The target is recombination endonuclease VII: MKTCTRCKQSKPDSAFWIDRRRNKLKSVCKECSPAQAREWRARNPGFEKERYQREKVAVRERHLIRKYGVTLADYDAMLAAQEGKCAICLAPEATQFKGVLHVDHCHATGAVRGLLCRGCNHMLGVVGDDPTKLLRAVAYLKGPQVAAEVIGAYLDVRGAA

The starting minibinder is: SKEATREAIELLEKLLEIDKMQFDAEVALMKRKGEDYSEKLKEYEEQKARIEKKIEERKKRLQ

The predicted pose of the binder on its target:
């Protein structure tokens, strides 16, 4: 015997669903439950979409922390410093798959270097972070006269560091 | 040749841009973690000055 908080009628316990989290009968009877749920949804448009977005964000942050040791706030700070763009090719984050850039890190030290589009991140992986392989590609694409000056300029500023 | 010199200038200018963007991102993360970035800043400024000097030298060749 329990009184429904919506219709105010005293009803047997069998007229109420079990709230397993609280180990109690629910406060609204089985007859009132559908109407109360409809009224709640009418008062709360977009609740399920908002919940889905919060869960998606939480999953992404746990992934970033586990893999790179960075929070979403850390990611957003780097993104702002990069003006919303890939650090190499300047492609905007907004144009990327799922609207996000990849976190790049030095495999030898674990240090996070910045945010890259998928293409630039993959390119570094293919060349194994080896600048010499990238210089060979420059020589191939530019031909000998331009490549000699360009590679010389690169080594002049990078080889001394 | 003047064409090769222009291409080298373009590379050096792109290196400045890449270095700045990477530096800004790394420092932004270091600041959030409370880490000292003074050595990173020094390295960045030395590299920037070296590149700027080489750009100016090459620009004089084109004049």
């Amino acid at each position: 015997m329990k009184t429904c908080t919506r219709c105010k009628q005293s009803k047997p316990d069998s007229a109420f669903w079990i709230d397993r989290r609280r180990n109690k009968l629910k406060s609204v009877c089985k007859e009132c439950s559908p109407a109360q749920a409809r009224e709640w949804r009418a008062r709360n448009p977009g609740f399920e979409k908002e919940r889905y977005q919060r869960e998606k964000v939480a999953v992404r942050e746990r992934h970033l922390i586990r893999k790179y040791g960075v929070t979403l706030a850390d990611y957003d700070a780097m993104l702002a410093a990069q003006e919303g763009k890939c650090a190499i090719c300047l492609a905007p984050e907004a144009t990327q798959f799922k609207g996000v850039l990849h976190v790049d890190h030095c495999h030898a030290t674990g240090a996070v270097r910045g945010l890259l589009c998928r293409g630039c991140n993959h390119m570094l992986g293919v060349v194994g972070d080896d600048p010499t392989k990238l210089l060979r590609a420059v020589a191939y694409l530019k031909g000998p006269q331009v490549a000699a000056e360009v590679i010389g300029a690169y080594l002049d500023v990078r080889g001394a560091a | 040749s003047k064409e090769a010199t222009r291409e080298a200038i373009e590379l050096l200018e792109k290196l400045l841009e890449i270095d700045k963007m990477q530096f800004d991102a790394e420092v932004a993360l270091m600041k959030r973690k409370g880490e000292d970035y003074s050595e990173k800043l020094k390295e960045y400024e030395e590299q920037k000055a070296r590149i700027e000097k080489k750009i100016e030298e090459r620009k004089k060749r084109l004049q």

Every structure here, and every verdict on binding, comes from computation rather than experiment.

## Design 1: positions 7 and 29

With phenylalanine in place of Glu7 and tyrosine in place of Leu29, the minibinder is a poorer predicted binder than the starting design, our first template. In the template, Glu7 forms a salt bridge with the target's Lys142, and Leu29 nestles among the target's Val70, Asp74, Met78 and Val112. The mutant cannot be placed reliably on the target, so lost charge and crowding by tyrosine are only possible explanations.

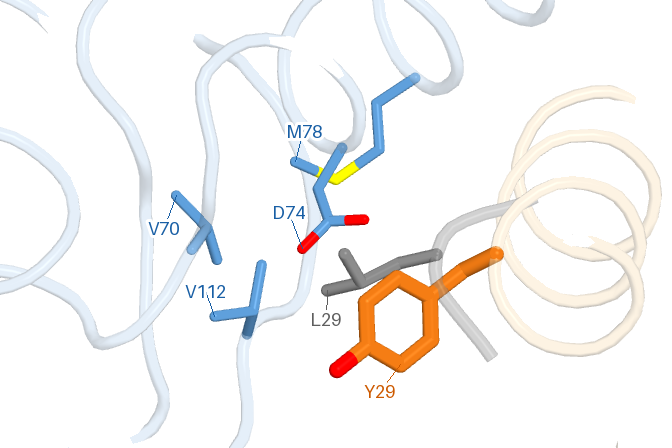
Tyrosine in place of Leu29 near the target's Val70, Asp74, Met78 and Val112, with the old side chain gray, the new one orange and target residues blue. These views use one predicted model apiece and draw its polar contacts as dashes; some don't hold up in repeat predictions, and the text doesn't count them.

## Design 2: positions 12 and 29

Proline in place of Leu12 and methionine in place of Leu29 give a much poorer predicted binder. Leu12 normally rests against the target's Ala153 and Val157, but this model has no dependable binding mode. Proline lacks the backbone NH that a helix needs, which makes it the likelier culprit, though methionine is not cleared.

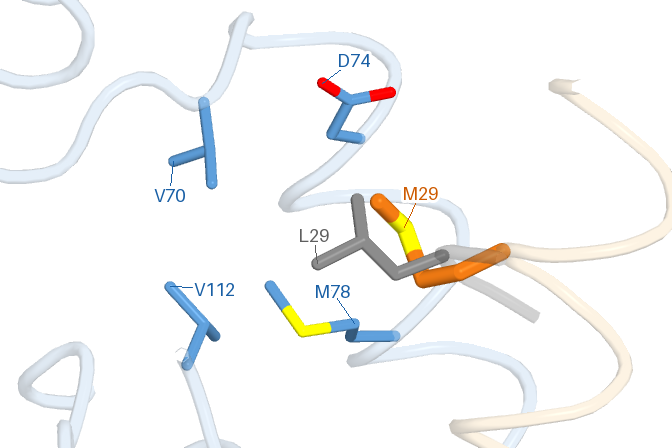
Methionine in place of Leu29, with the target's Val70, Asp74, Met78 and Val112.

## Design 3: positions 29 and 51

This design has proline in place of Leu29 and glutamine in place of Ile51, and it is a far poorer predicted binder. Its position on the target is again uncertain. Proline may distort the first helix where it meets the target's Val70 and Met78, while glutamine puts a polar group where Ile51, on the second helix, meets the target's Val157.

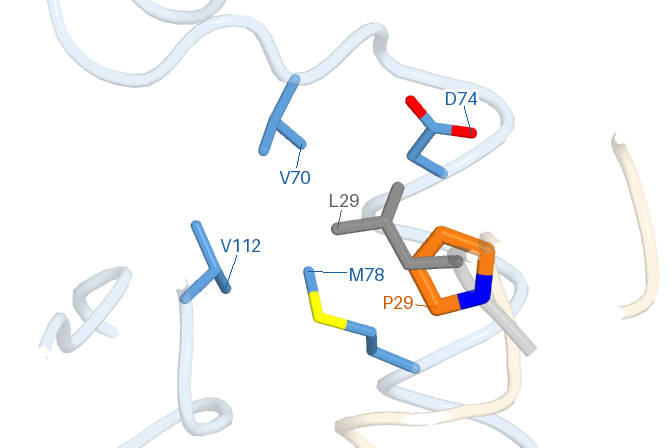
Proline in place of Leu29, beside the target's Val70, Asp74, Met78 and Val112.

## Design 4: positions 26 and 35

Glutamine in place of Glu26, together with leucine in place of Glu35, makes a better predicted binder. Glu26 only grazes the target's Val112 and Arg113, whereas glutamine lies against Arg113 and hydrogen-bonds to its backbone. An amide can donate a hydrogen bond that a carboxylate cannot, which may explain the gain.

The binder's loop position 35 has no lasting contact either way, but its Lys33 gains a salt bridge with the target's Asp74. The mutations share the credit, and this design becomes the template.

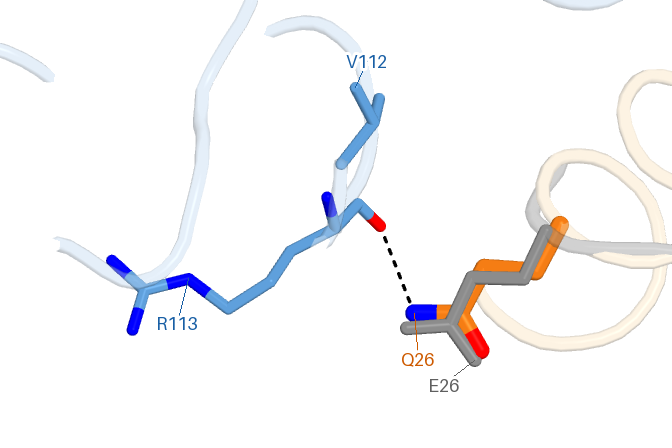
Glutamine in place of Glu26, with the target's Val112 and Arg113.

## Design 5: positions 22 and 58

Next come tryptophan in place of Gln22 and valine in place of Arg58, yielding a much poorer predicted binder. Tryptophan keeps the hydrogen bond to the backbone of the target's Arg113 and adds contact there. Valine, short and uncharged, gives up Arg58's salt bridges to the target's Glu149 and Asp156, plausibly the costlier change. The binder's Ala4 also leaves the target's Val146 and Glu149, and its Leu12 leaves the target's Val157.

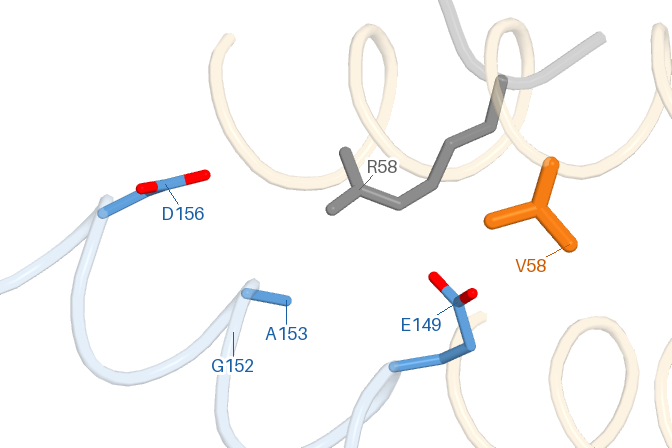
Valine in place of Arg58, near the target's Glu149, Ala153 and Asp156.

## Design 6: positions 33 and 58

With glutamine in place of Lys33 and lysine in place of Arg58, we get a better predicted binder. Glutamine retains the hydrogen bond to the backbone of the target's Gly69 but drops the salt bridge to its Asp74. Lys58 pairs with the target's Glu149 alone, while the binder's Lys54 picks up the target's Asp156.

Both acids therefore keep a positive partner, although the contacts do not really explain an improvement. Both mutations pass into the template.

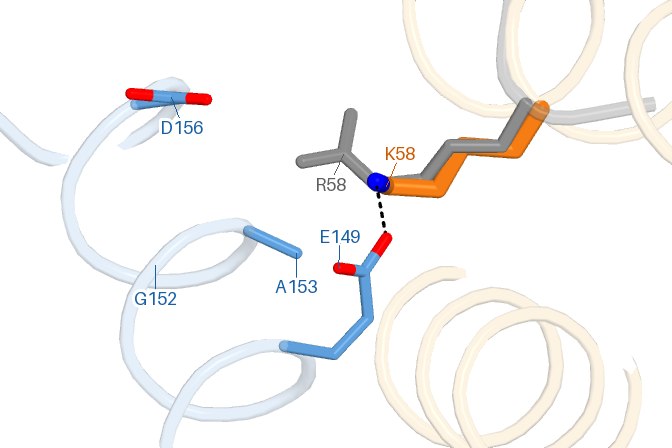
Lysine in place of Arg58, near the target's Glu149, Ala153 and Asp156.

## Design 7: positions 7 and 21

Aspartate in place of Glu7 and threonine in place of Met21 produce a far poorer predicted binder. Aspartate preserves the contacts with the target's Lys142 and Val146. Threonine still meets the target's Gln82 and Ala87 but no longer reaches its Leu90, so methionine's length may matter. The binder's Ala4 again loses its contacts, and its Leu12 trades the target's Val157 for Val150.

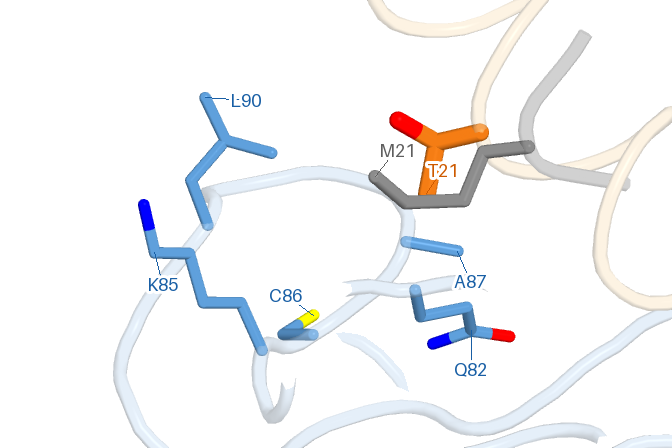
Threonine in place of Met21, with the target's Gln82, Ala87 and Leu90.

## Design 8: positions 4 and 61

Given serine in place of Ala4 and proline in place of Arg61, the design is about as good a predicted binder as the template, which stays. Serine fits against the target's Val146 and Glu149 as alanine does. Proline forfeits Arg61's salt bridge to Glu149, perhaps cheaply because the binder's Lys58 also serves that acid. So near the chain's end, there is little helix left to disrupt.

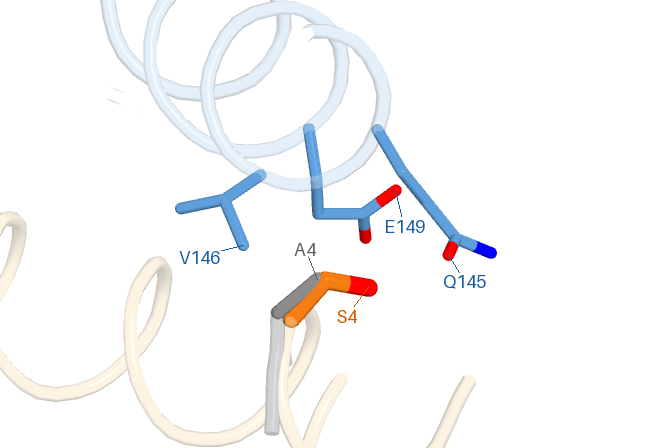
Serine in place of Ala4, beside the target's Gln145, Val146 and Glu149.

## Design 9: positions 29 and 32

Here we have isoleucine in place of Leu29 and phenylalanine in place of Arg32, and a much poorer predicted binder. No trustworthy complex emerges. In the template, Arg32 lies along the target's Ala73 and Ala77 and forms a salt bridge with its Asp74, which phenylalanine cannot do. Isoleucine, branching closer to the backbone, may also fit leucine's site badly.

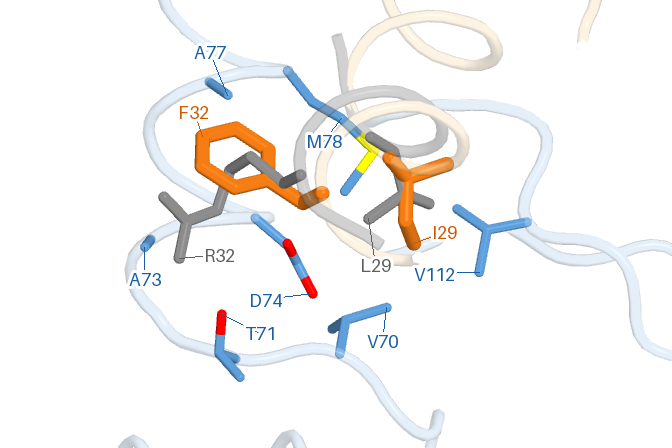
Isoleucine in place of Leu29 and phenylalanine in place of Arg32, with target residues including Val70, Asp74 and Met78.

## Design 10: positions 21 and 50

Threonine in place of Met21, now with valine in place of Arg50, gives a far poorer predicted binder. Threonine again falls short of the target's Leu90. Valine touches the target's Asp156 and Val157 but cannot reproduce arginine's hydrogen bonds to their backbone. The binder's Ala4 and Leu12 lose contacts too. A large setback with two different partner mutations casts suspicion on threonine without proving the case.

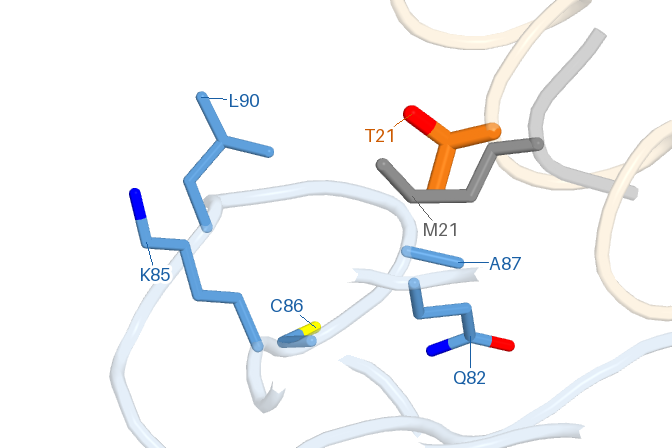
Threonine in place of Met21, near the target's Gln82, Ala87 and Leu90.

## Design 11: positions 32 and 54

With asparagine in place of Arg32 and histidine in place of Lys54, the result is a poorer predicted binder. Asparagine hydrogen-bonds to the target's Asp74 and the backbone of its Ala73, and histidine to its Asp156. Each acid thus exchanges a salt bridge for a hydrogen bond, probably a weaker arrangement. New hydrogen bonds appear elsewhere, but the binder's Ala4 pulls away and its Leu12 loses the target's Val157.

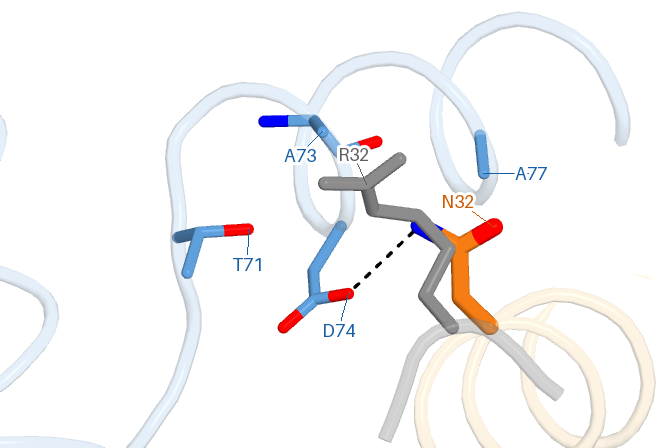
Asparagine in place of Arg32, with the target's Thr71, Ala73, Asp74 and Ala77.

## Design 12: positions 8 and 26

Tryptophan in place of Ala8 and tyrosine in place of Gln26 make a much poorer predicted binder. Tryptophan adds a hydrogen bond to the target's Glu149 and contact with its Ala153. However, the binder's Ala4 loses its contacts and its Glu7 loses the salt bridge to the target's Lys142, as though the ring wedges that end of the helix away. Tyrosine merely brushes the target's Val112, abandoning glutamine's hold on Arg113.

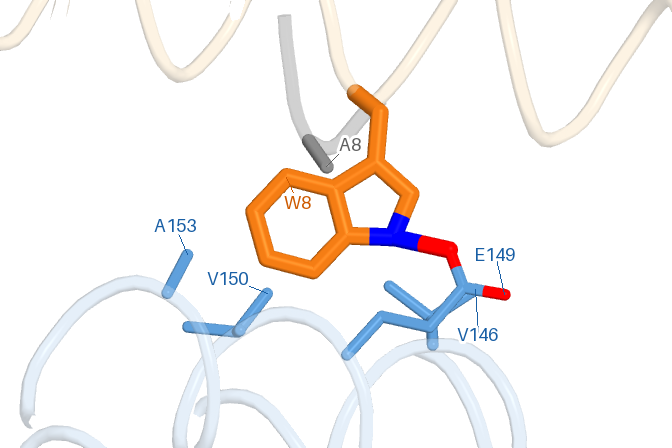
Tryptophan in place of Ala8, among the target's Val146, Glu149, Val150 and Ala153.

## Design 13: positions 18 and 46

A design with valine in place of Ile18 and alanine in place of Glu46 is neither a better nor a poorer predicted binder. Both isoleucine and valine only skim the target's Ala87 and Ile88, and the binder's position 46 has no persistent contact in either form. Little changes at the interface, and the template stands.

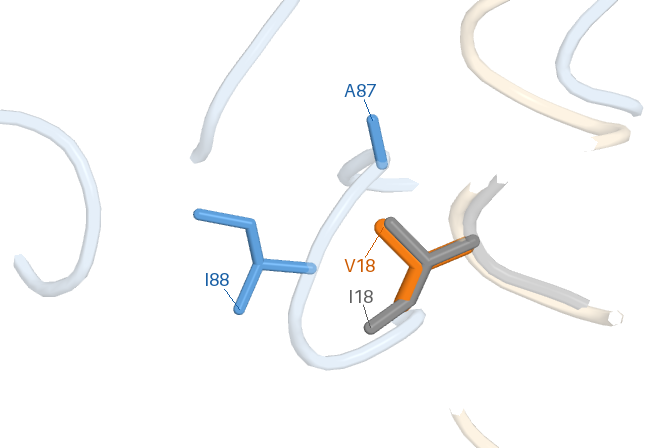
Valine in place of Ile18, with the target's Ala87 and Ile88.

## Design 14: positions 15 and 42

Putting methionine in place of Leu15 and alanine in place of Lys42 gives a better predicted binder. Leucine contacts the target's Tyr154, and the longer, more flexible methionine keeps that contact while extending to its Arg158. The binder's position 42 stays clear of the target. The added reach is the visible explanation, though alanine could help by favoring the helix. Both mutations join the template.

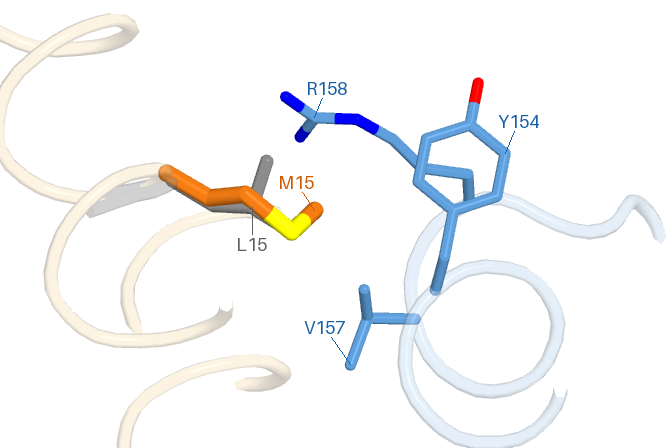
Methionine in place of Leu15, near the target's Tyr154, Val157 and Arg158.

## Design 15: positions 28 and 32

Lysine in place of Ala28, combined with phenylalanine in place of Arg32, leaves a far poorer predicted binder. As in the earlier design carrying Phe32, the model finds no convincing placement. Phenylalanine removes the charge facing the target's Asp74, and lysine may be too large where Ala28 sits close against the target's Ala77.

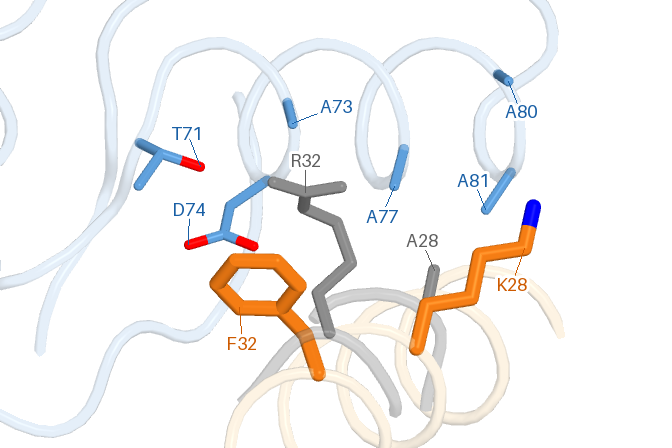
Lysine in place of Ala28 and phenylalanine in place of Arg32, with target residues including Ala73, Asp74 and Ala77.

## Design 16: positions 12 and 21

With asparagine in place of Leu12 and isoleucine in place of Met21, the design is a much poorer predicted binder. Asparagine makes only glancing contacts where leucine leans on the target's Ala153 and Val157. Isoleucine keeps the target's Gln82 but loses its Ala87 and Leu90. Since isoleucine is hydrophobic, position 21 seems to need reach as well as nonpolar character, although asparagine could account for much of the drop.

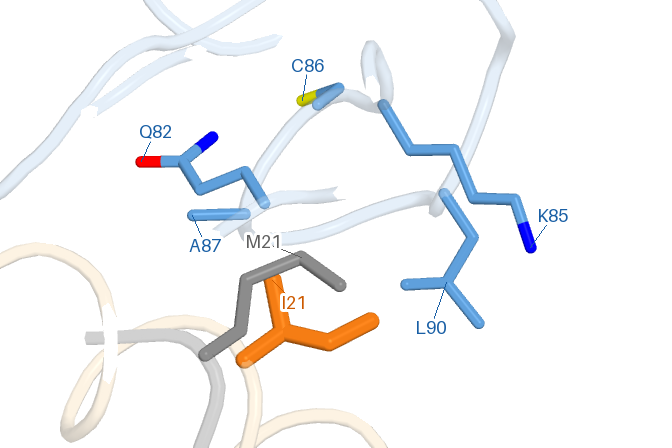
Isoleucine in place of Met21, beside the target's Gln82, Ala87 and Leu90.

## Design 17: positions 7 and 15

Methionine in place of Glu7 and glutamine in place of Met15 yield a far poorer predicted binder. Met7 still lies against the target's Lys142 and Val146, but without a salt bridge. Gln15 loses the target's Tyr154 and hardly meets its Arg158, which also loses a hydrogen bond from the binder's Gln47. Both the missing charge and the missing nonpolar contact may contribute.

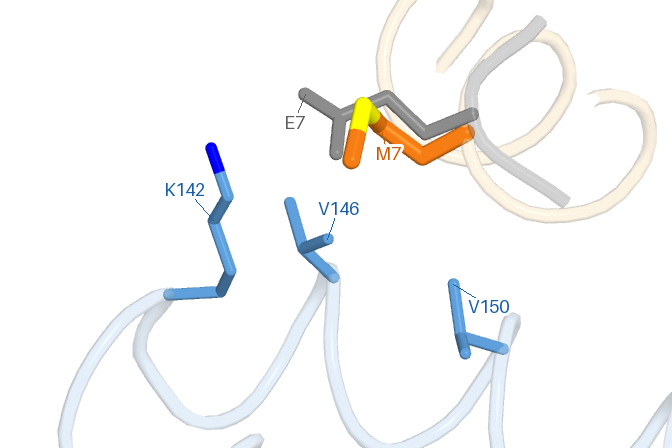
Methionine in place of Glu7, with the target's Lys142, Val146 and Val150.

## What the target wants

Design 14 is the best of the run, a far better predicted binder than the start, with a confidently modelled interface. It carries Met15, Gln26, Gln33, Leu35, Ala42 and Lys58.

Its sequence is: SKEATREAIELLEKMLEIDKMQFDAQVALMKRQGLDYSEKLAEYEEQKARIEKKIEEKKKRLQ

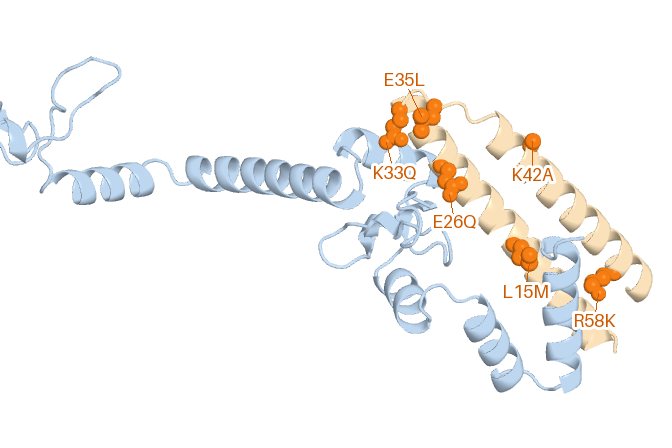
The final complex, with the target pale blue, the binder pale orange and side chains that differ from the start as orange spheres.

Mutations always came in pairs, so preferences at single positions are inferences. Along the binder's first helix, the predictions favor well-fitted nonpolar side chains. These are Leu12 against the target's Ala153 and Val157, Met15 across its Tyr154 and Arg158, Met21 reaching its Leu90, and Leu29 among its Val70, Met78 and Val112. Small residues appear to suit the binder's positions 4, 8 and 28.

Around that core, the predictions favor complementary charges: the binder's Glu7 for the target's Lys142, Arg32 for its Asp74, Lys54 for its Asp156 and Lys58 for its Glu149. They also favor side chains that hydrogen-bond to the target's backbone, with the binder's Gln26 at Arg113 and its Arg50 at Asp156 and Val157.

The changes to avoid, by these predictions, are proline within the first helix, aromatic rings at binder positions 8, 26, 29 and 32, shorter branched residues at 21, polar residues at 12 and 15, and loss of the charges just named. Binder positions 18, 35, 42, 46 and 61 look the most tolerant of change.